Editing an antibody Fv against ribonuclease VapC

The target is the bacterial ribonuclease VapC: MNIAIDTNALVDFFRGKTPIKFELQKHEKIYTPLIVIAELRAGFLCGKKGLENEKLLTRFLGSPRTEILLPDEDTTHHYAKLFQQLRSQGTPIPTNDLWIGALCLQHDLALLSSDKHFATIPQLILL

The starting Fv, numbered sequentially along each chain: VH: EVQLQQSGPVLVKPGASVKISCKASGYTLTFFDMHWVRQSNGKSLEWIGRIDTFKGSTSYKHNFKDKASLTVDKSSSTAYMELHSLTSEDSAVYYCARQRLEYWGQGTTLTVSS VL: QAVVTQESALTTSPGETVTLTCRSSTGGVAQRYTANWVQEKPDHLFTGLIAGTIKRLPGVPARFSGSLIGDKAALTITGAQTEDEAIYFCALTYRKLHVFGGGTKLTVL

Predicted structure:
């Protein structure tokens, strides 16, 4: 299927974890939300291996099987709907996760993530 | 408890139009897409289309693009499907189903007879 | 247009494990589609079991699981019960569009 990947799953991939490698091989297209790239780069600048990690990210994004997922005006409708839903549930999530969830719901993407916040979104297929 | 309550059975003549309702309770209608499906010959299922109940945008299977029109009334928590230019081949049981096909309405029997 | 194929009928016994499969005439089930499994009980009672190929929906008994076996989606009932006698539909989903299979009649004797 076509999937989206979040920050922690992509970090696990760069660390060479075998379960993530096999999961990514199953799918035709891997979408990386723009905000995930921002989170990774912020972490690279805060750590000691920033240049090495940037090379890994650049190589990943250069693959023909990957695509950067950009928000657009339609994404804002999915964001607002999800914000209202999670508030009414009493289960708010961090803003960056809300953008990731909105993009996944907009494009009908399953999300590869270990972040428990996403489990509060019943419409989201969390891998 | 999530419930999808559909309007009752309908008997119409060929060429008529019909509007089937699907009232949602136990959840907020606008948080989840609504799908429409028909069951013909007591067995086969055919996906008709979906509506984003928040913004009203729709998608249809190709053969239903001119047959079906999906709408929502947010104030009554009700989704609608209008079927146009009916023929005997449109006789079936029609269902609404929530976004992940997890909850279904009880079905609406449509009979098109001359 | 893809044709989604399921076994027409299967028979099992209480306590046994049974696996239903779902394939596409054009392939790509593992790579392109997600599978949804829906149960129809008598009098047109439909309930969703599995979404996203592997995700058991809320309230669905743990004996139901979804998986991939090669390029087929699979629904496995581990320890079948008499109440599991039903028709099971597979829907293959691509970009919010669904294509249903013909359904599998499961008999539990």
């Amino acid at each position: 299927m076509n999937i989206a990947i979040d920050t922690n799953a992509l970090v696990d991939f760069f660390r060479g974890k075998t379960p993530i490698k096999f999961e990514l091989q199953k799918h035709e297209k891997i979408y990386t939300p723009l905000i995930v790239i921002a989170e990774l780069r912020a972490g690279f600048l805060c750590g000691k291996k920033g240049l090495e990690n940037e090379k890994l990210l650049t190589r990943f994004l250069g693959s023909p099987r990957t695509e950067i997922l950009l928000p657009d005006e339609d994404t804002t409708h999915h964001y607002a709907k999800l914000f209202q839903q999670l508030r009414s549930q009493g289960t708010p999530i961090p803003t960056n996760d809300l953008w990731i969830g909105a993009l996944c719901l907009q494009h009908d993407l399953a999300l590869l993530s270990s972040d428990k916040h996403f489990a509060t979104i019943p419409q989201l297929i969390l891998l | 408890e999530v419930q999808l309550q559909q309007s009752g059975p309908v008997l119409v003549k060929p060429g008529a139009s019909v509007k089937i309702s699907c009232k949602a309770s136990g959840y907020t209608l606008t948080f989840f897409d609504m799908h429409w499906v028909r069951q013909s010959n007591g067995k086969s299922l055919e996906w008709i289309g979906r509506i984003d109940t928040f913004k009203g945008s729709t998608s249809y299977k190709h053969n239903f693009k001119d047959k079906a029109s999906l709408t929502v009334d947010k104030s009554s928590s009700t989704a609608y499907m209008e079927l146009h230019s009916l023929t005997s081949e449109d006789s079936a049981v029609y269902y609404c189903a929530r976004q992940r096909l997890e909850y279904w309405g009880q079905g609406t029997t449509l009979t098109v007879s001359s | 247009q893809a044709v989604v194929t399921q076994e027409s009928a299967l028979t099992t016994s209480p306590g046994e494990t049974v696996t239903l499969t779902c394939r596409s005439s054009t392939g790509g089930v593992a790579q392109r589609y997600t599978a949804n499994w829906v149960q129809e009980k008598p009098d047109h009672l439909f309930t969703g079991l599995i979404a996203g190929t592997i995700k058991r929906l809320p309230g669905v008994p743990a004996r139901f699981s979804g998986s991939l076996i090669g390029d087929k989606a699979a629904l496995t009932i581990t320890g079948a019960q008499t109440e599991d006698e039903a028709i099971y539909f597979c829907a293959l989903t691509y970009r919010k569009l669904h294509v249903f299979g013909g359904g599998t009649k499961l008999t539990v004797l």

All structures and outcomes here are model predictions, not experimental results.

Step 1. Problem: VH K55, in CDR-H2, forms a salt bridge with target D74 and lies against H77, while framework residue VL A51 grazes target I125. What does VH K55V with VL A51K do? Solution: The pair is strongly disfavored by the calculation, leaving no reliable pose. Losing the charge pair or crowding a lysine into alanine's space could be responsible. The starting design remains the current lead.

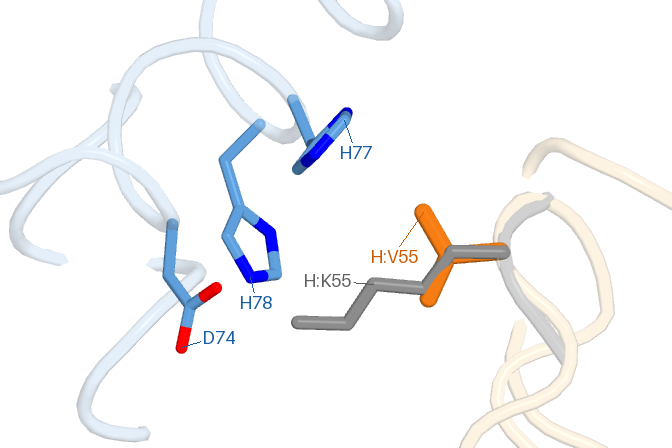
VH K55V near target D74, H77 and H78, with the old side chain gray, the new one orange and target residues blue. In every panel, a dashed line is a polar contact in that particular model; the text follows the consensus of the predictions, so the two can differ.

Step 2. Problem: VL T34 (CDR-L1) rests on target M1, and VL T93 (CDR-L3) brushes target D108. How does VL T34I/T93V fare? Solution: The predicted effect is negative. VL I34 still meets M1, but VL V93 has no steady contact. Either lost hydroxyl may matter.

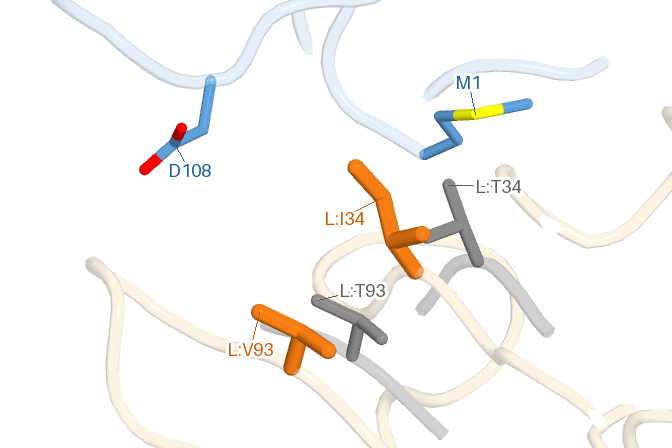
VL T34I/T93V with target M1 and D108.

Step 3. Problem: VH F32, in CDR-H1, packs against target P122 and Q123. What follows from VH F32A? Solution: It is predicted to destabilize the complex severely, and no trustworthy pose emerges. A methyl group probably cannot replace the ring's broad contact.

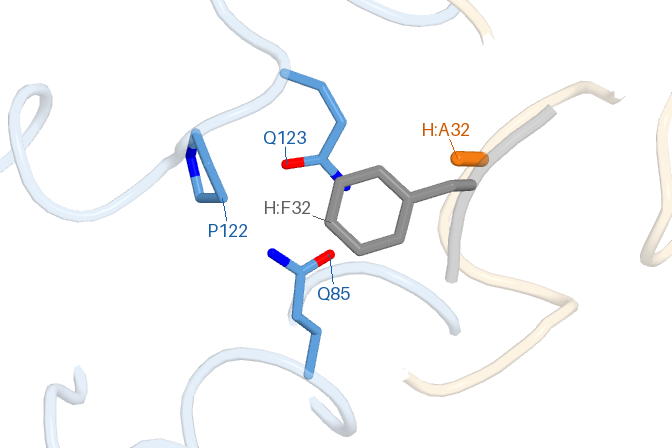
VH F32A, laid onto the earlier pose, with target Q85, P122 and Q123.

Step 4. Problem: VH T30, also in CDR-H1, only skims target K81. What about VH T30W? Solution: The calculation favors it, and it becomes the current lead. The tryptophan hydrogen-bonds to target Q84, so its longer reach may help, though the bond need not be the cause.

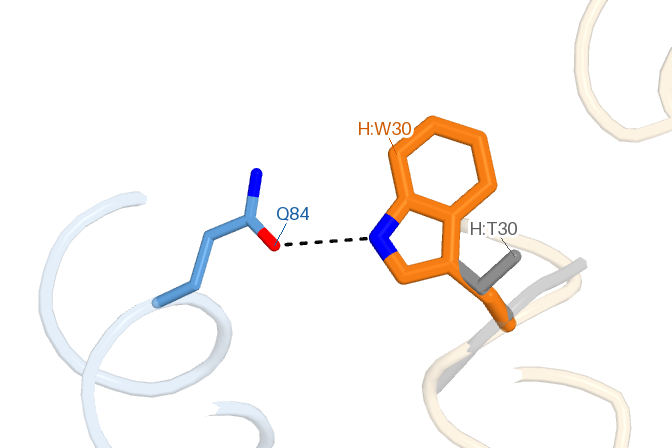
VH T30W beside target Q84.

Step 5. Problem: VL G52, in CDR-L2, lightly touches target M1 and I125. How does VL G52F compare? Solution: It is predicted to be harmful. The ring packs against target M1, I3, A110 and I125, but VL I54 loses target L127. Disturbing that neighbor may offset the added packing.

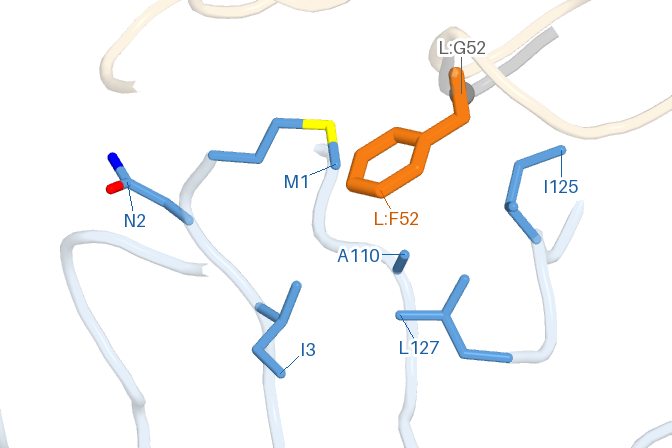
VL G52F among target M1, I3, A110, I125 and L127.

Step 6. Problem: VH F54 (CDR-H2) leans on target K81, and VL T53 (CDR-L2) grazes target M1. What does VH F54Y with VL T53S do? Solution: The pair is predicted to be harmless, but the current lead stays. The tyrosine keeps K81 and adds target H77, while the serine still grazes M1. Both edits are conservative, which probably explains the tolerance.

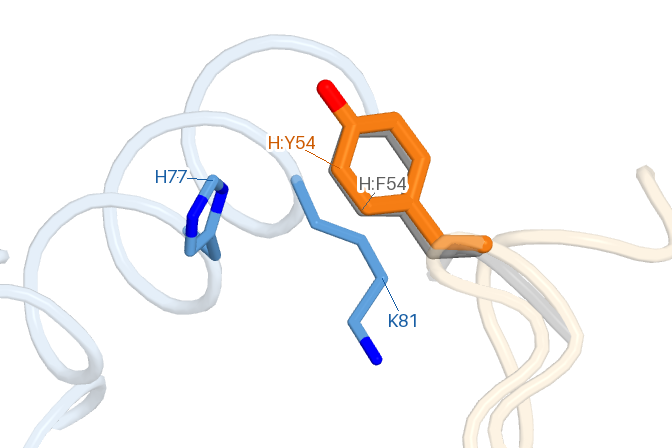
VH F54Y with target H77 and K81.

Step 7. Problem: VL Q31 (CDR-L1) lies against target E28. VL K96 (CDR-L3) hydrogen-bonds to the backbone of target L105 and Q106 and rests on D108. How does VL Q31T/K96R fare? Solution: The calculation disfavors it. The arginine keeps lysine's contacts, VL T31 trades E28 for a backbone hydrogen bond with target M1, and VH D52 loses its salt bridge to target K81. The contacts single out no cause.

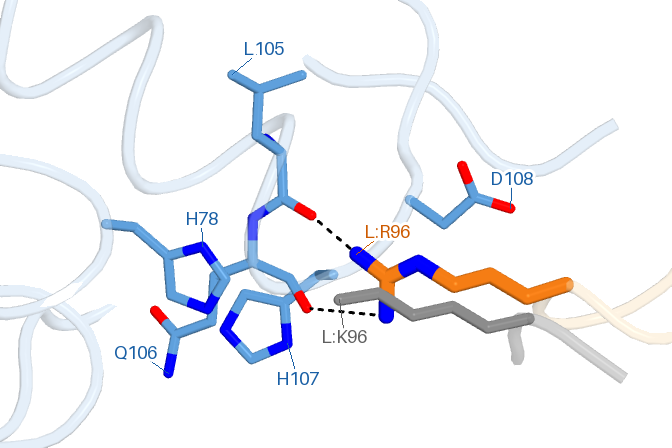
VL K96R near target L105, Q106 and D108.

Step 8. Problem: VL G28 (CDR-L1) has no steady target contact, while VL K96 meets target L105, Q106 and D108. What results from VL G28A/K96G? Solution: The pair is predicted to destabilize the complex. Neither new residue holds the target, and the VH D52 bridge disappears here too. Losing lysine's hydrogen bonds is a plausible cost, although VL G28A may contribute.

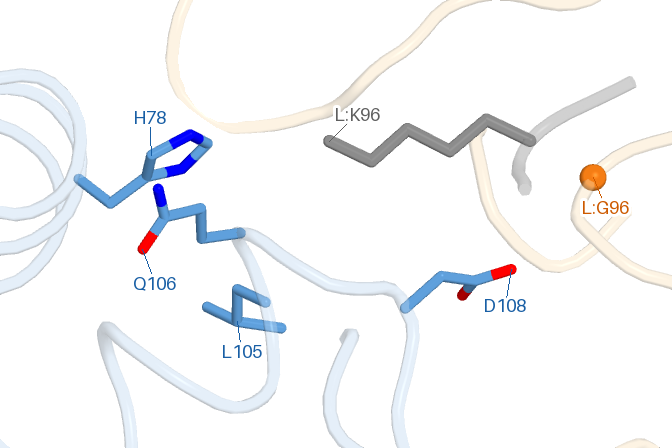
VL K96G near target L105, Q106 and D108.

Step 9. Problem: VL T53 and T93 brush target M1 and D108, respectively. What does VL T53A/T93P do? Solution: Its predicted effect is negative. Both contacts vanish, as does the VH D52 bridge. CDR-L1 rearranges: VL A30 and T34 leave M1, while VL Q31, R32 and Y33 reach target N2, H107 and I3. The rigid proline may reshape the neighboring loops, but its role is not isolated.

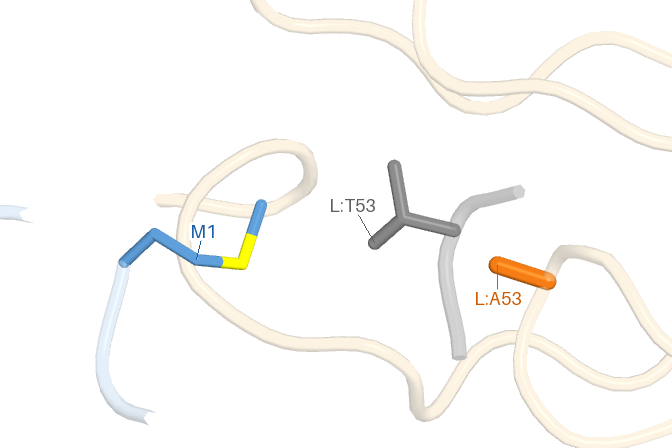
VL T53A beside target M1.

Step 10. Problem: VH F31, in CDR-H1, packs against target Q84 and Q85, and a backbone hydrogen bond links it to target Q123. How does VH F31N compare? Solution: It is predicted to be very harmful, with no dependable pose. A small polar amide likely cannot supply the ring's packing against the target helix.

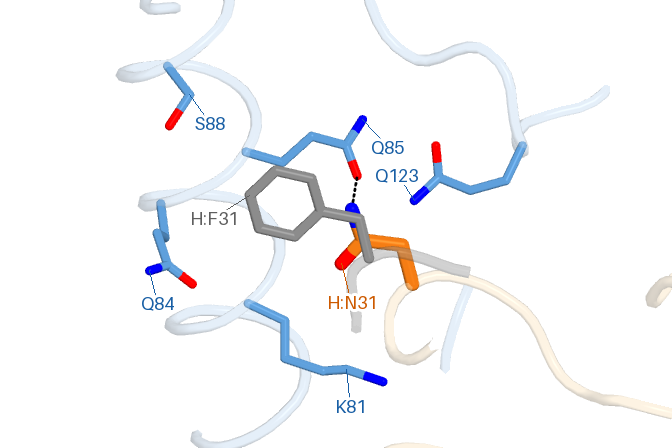
VH F31N with target K81, Q84, Q85 and Q123.

Step 11. Problem: VL A30, in CDR-L1, shares a backbone-to-backbone hydrogen bond with target M1. What about VL A30L? Solution: The predicted effect is neutral, and the edit is not kept. The bond persists, presumably because it does not involve the side chain.

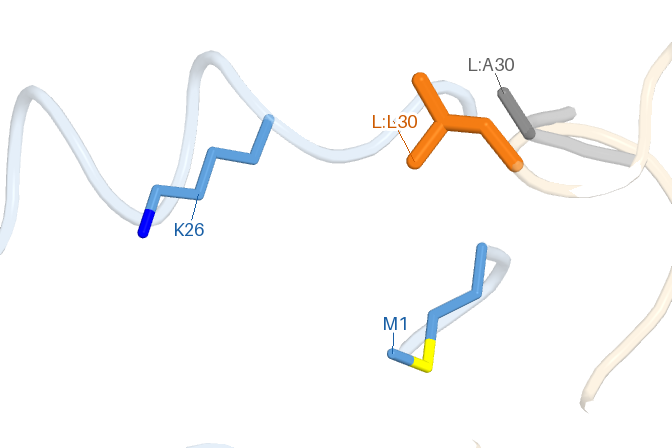
VL A30L near target M1 and K26.

Step 12. Problem: VH D52 (CDR-H2) forms a salt bridge with target K81, and VL I54 (CDR-L2) rests on target L127. How does VH D52V with VL I54R fare? Solution: The pair is predicted to stabilize the complex and becomes the current lead. The valine makes no steady contact, and the arginine sits near the like-charged target K26. VH F31 gains packing and a backbone hydrogen bond with K81, and VH R50 replaces VH R100 in bridging to target D108. VH K55 loses target H77, and VL K96 loses target L105. The benefit may come from this resettling, but neither edit can be credited alone.

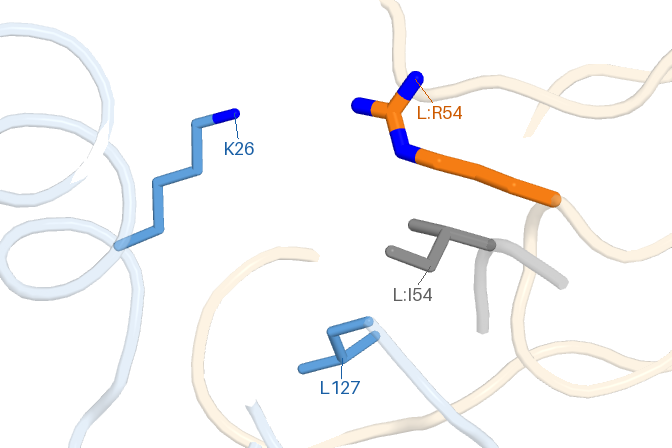
VL I54R with target K26 and L127.

Step 13. Problem: VH R50 (CDR-H2) pairs with target D108, and VL G52 skims target I125. What does VH R50N with VL G52Y do? Solution: The calculation is essentially indifferent, so the current lead stays. The asparagine makes no steady contact, and VH R100 regains D108 while losing packing on target Q123. The tyrosine packs against target M1, H27, A110, I125 and L127, hydrogen-bonding to H27 and the N2 backbone. VL R32 leaves target E28. Gains and losses may cancel.

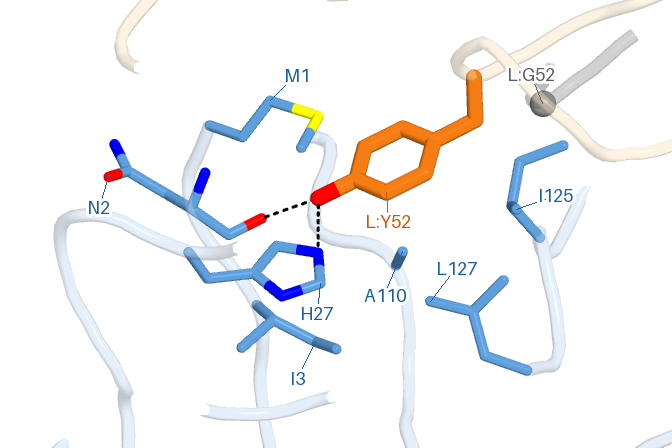
VL G52Y among target M1, N2, H27, I125 and L127.

Step 14. Problem: VH W30 now only grazes target K81 and Q84. VH R100 (CDR-H3) hydrogen-bonds to the target Q123 backbone and lies against Q123 and I125. How does VH W30Y/R100V compare? Solution: It is predicted to be harmless but is not adopted. The tyrosine packs against and hydrogen-bonds to Q84, while the valine keeps only the Q123 packing. VL K55 gains a hydrogen bond to the target P122 backbone, and VL R32 leaves target E28. Arginine appears dispensable at VH 100, though the new bonds may compensate.

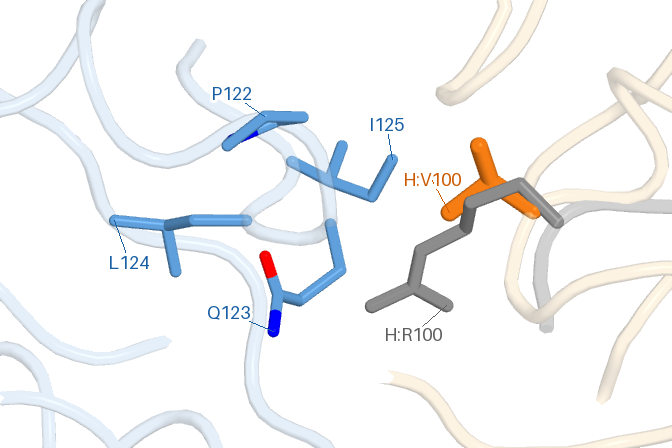
VH R100V near target P122, Q123 and I125.

Step 15. Problem: VH R100 meets target Q123 and I125, while VL L97 (CDR-L3) has no steady target contact. What follows from VH R100N with VL L97I? Solution: The pair is predicted to be helpful and becomes the current lead. The asparagine keeps the Q123 backbone bond without the packing, and the isoleucine stays off the target. A shorter side chain may form that bond with less loss of flexibility, but VL L97I could act indirectly.

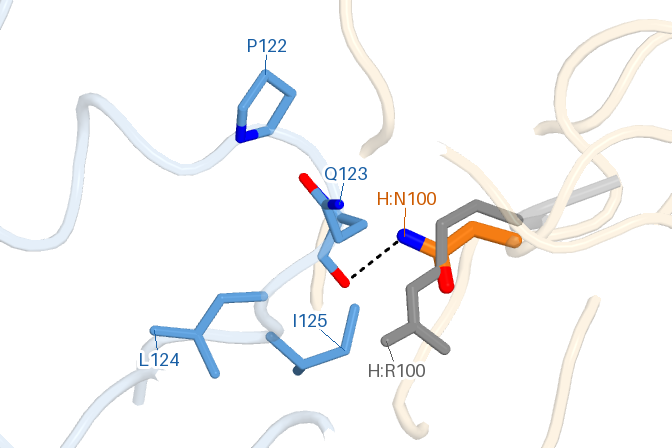
VH R100N near target P122, Q123 and I125.

Step 16. Problem: VH W30 brushes target K81 and Q84. What does VH W30N do? Solution: The predicted effect is negligible, and tryptophan stays. The asparagine only skims K81, suggesting that neither a ring nor the Q84 bond is needed in the current lead.

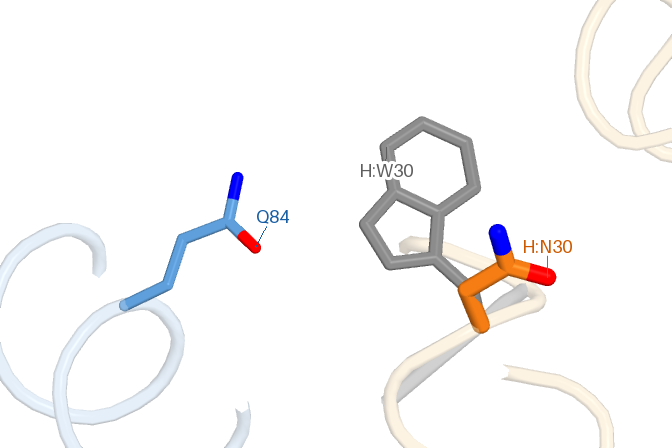
VH W30N beside target Q84.

Step 17. Problem: VH F32 still packs against target P122 and Q123. How does VH F32L fare? Solution: The calculation disfavors it heavily and finds no reliable pose. Together with the alanine result, this suggests that the site needs a flat ring rather than just a hydrophobic side chain.

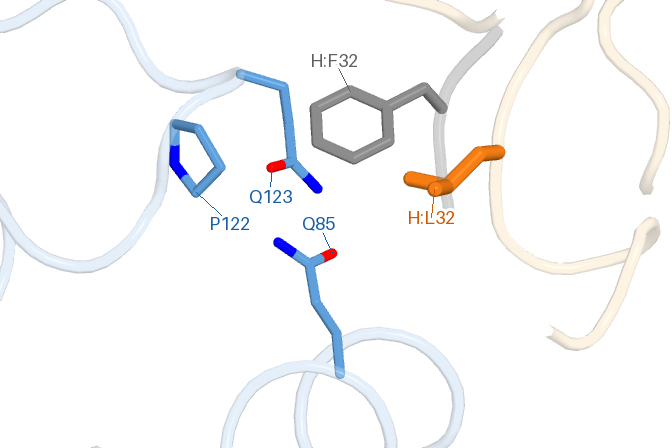
VH F32L with target Q85, P122 and Q123.

The best design comes from step 15 and carries VH T30W/D52V/R100N and VL I54R/L97I: VH: EVQLQQSGPVLVKPGASVKISCKASGYTLWFFDMHWVRQSNGKSLEWIGRIVTFKGSTSYKHNFKDKASLTVDKSSSTAYMELHSLTSEDSAVYYCARQNLEYWGQGTTLTVSS VL: QAVVTQESALTTSPGETVTLTCRSSTGGVAQRYTANWVQEKPDHLFTGLIAGTRKRLPGVPARFSGSLIGDKAALTITGAQTEDEAIYFCALTYRKIHVFGGGTKLTVL

It is strongly favored over the start by the calculation, and its interface is predicted with confidence.

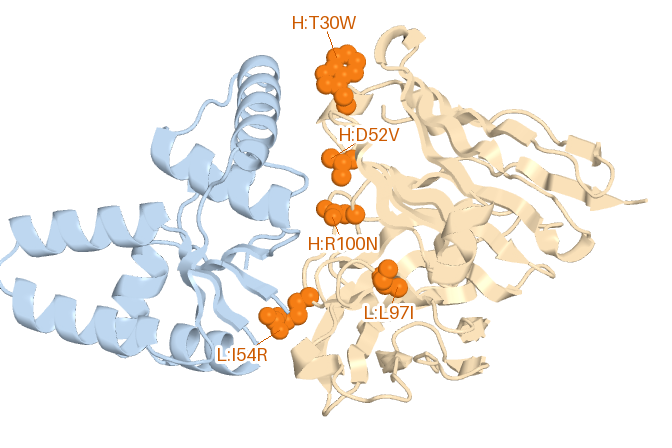
The final complex, with the target pale blue, the binder pale orange and side chains that differ from the start as orange spheres.

Against this target, the predictions most clearly favor phenylalanine at VH 31, against target K81, Q84 and Q85, and at VH 32, against target P122 and Q123. They also support an aromatic ring at VH 54 near target H77 and K81, and a compact hydrogen-bond donor at VH 100 for the target Q123 backbone.

The best model places positive side chains opposite target acids: VH K55 with D74, VH R50 and VL K96 with D108, and VL R54 with E23. These were edited only in pairs, so their individual value is uncertain, and VH R50 appears replaceable. VH 30 and VL 30 tolerate some variety.

The predictions argue against shrinking either CDR-H1 phenylalanine, combining VH K55V with VL A51K, or making the tested paired edits that replace VL K96 or T93. They also caution against adding bulk at VL 52 simply for extra contact, which brings no computed gain.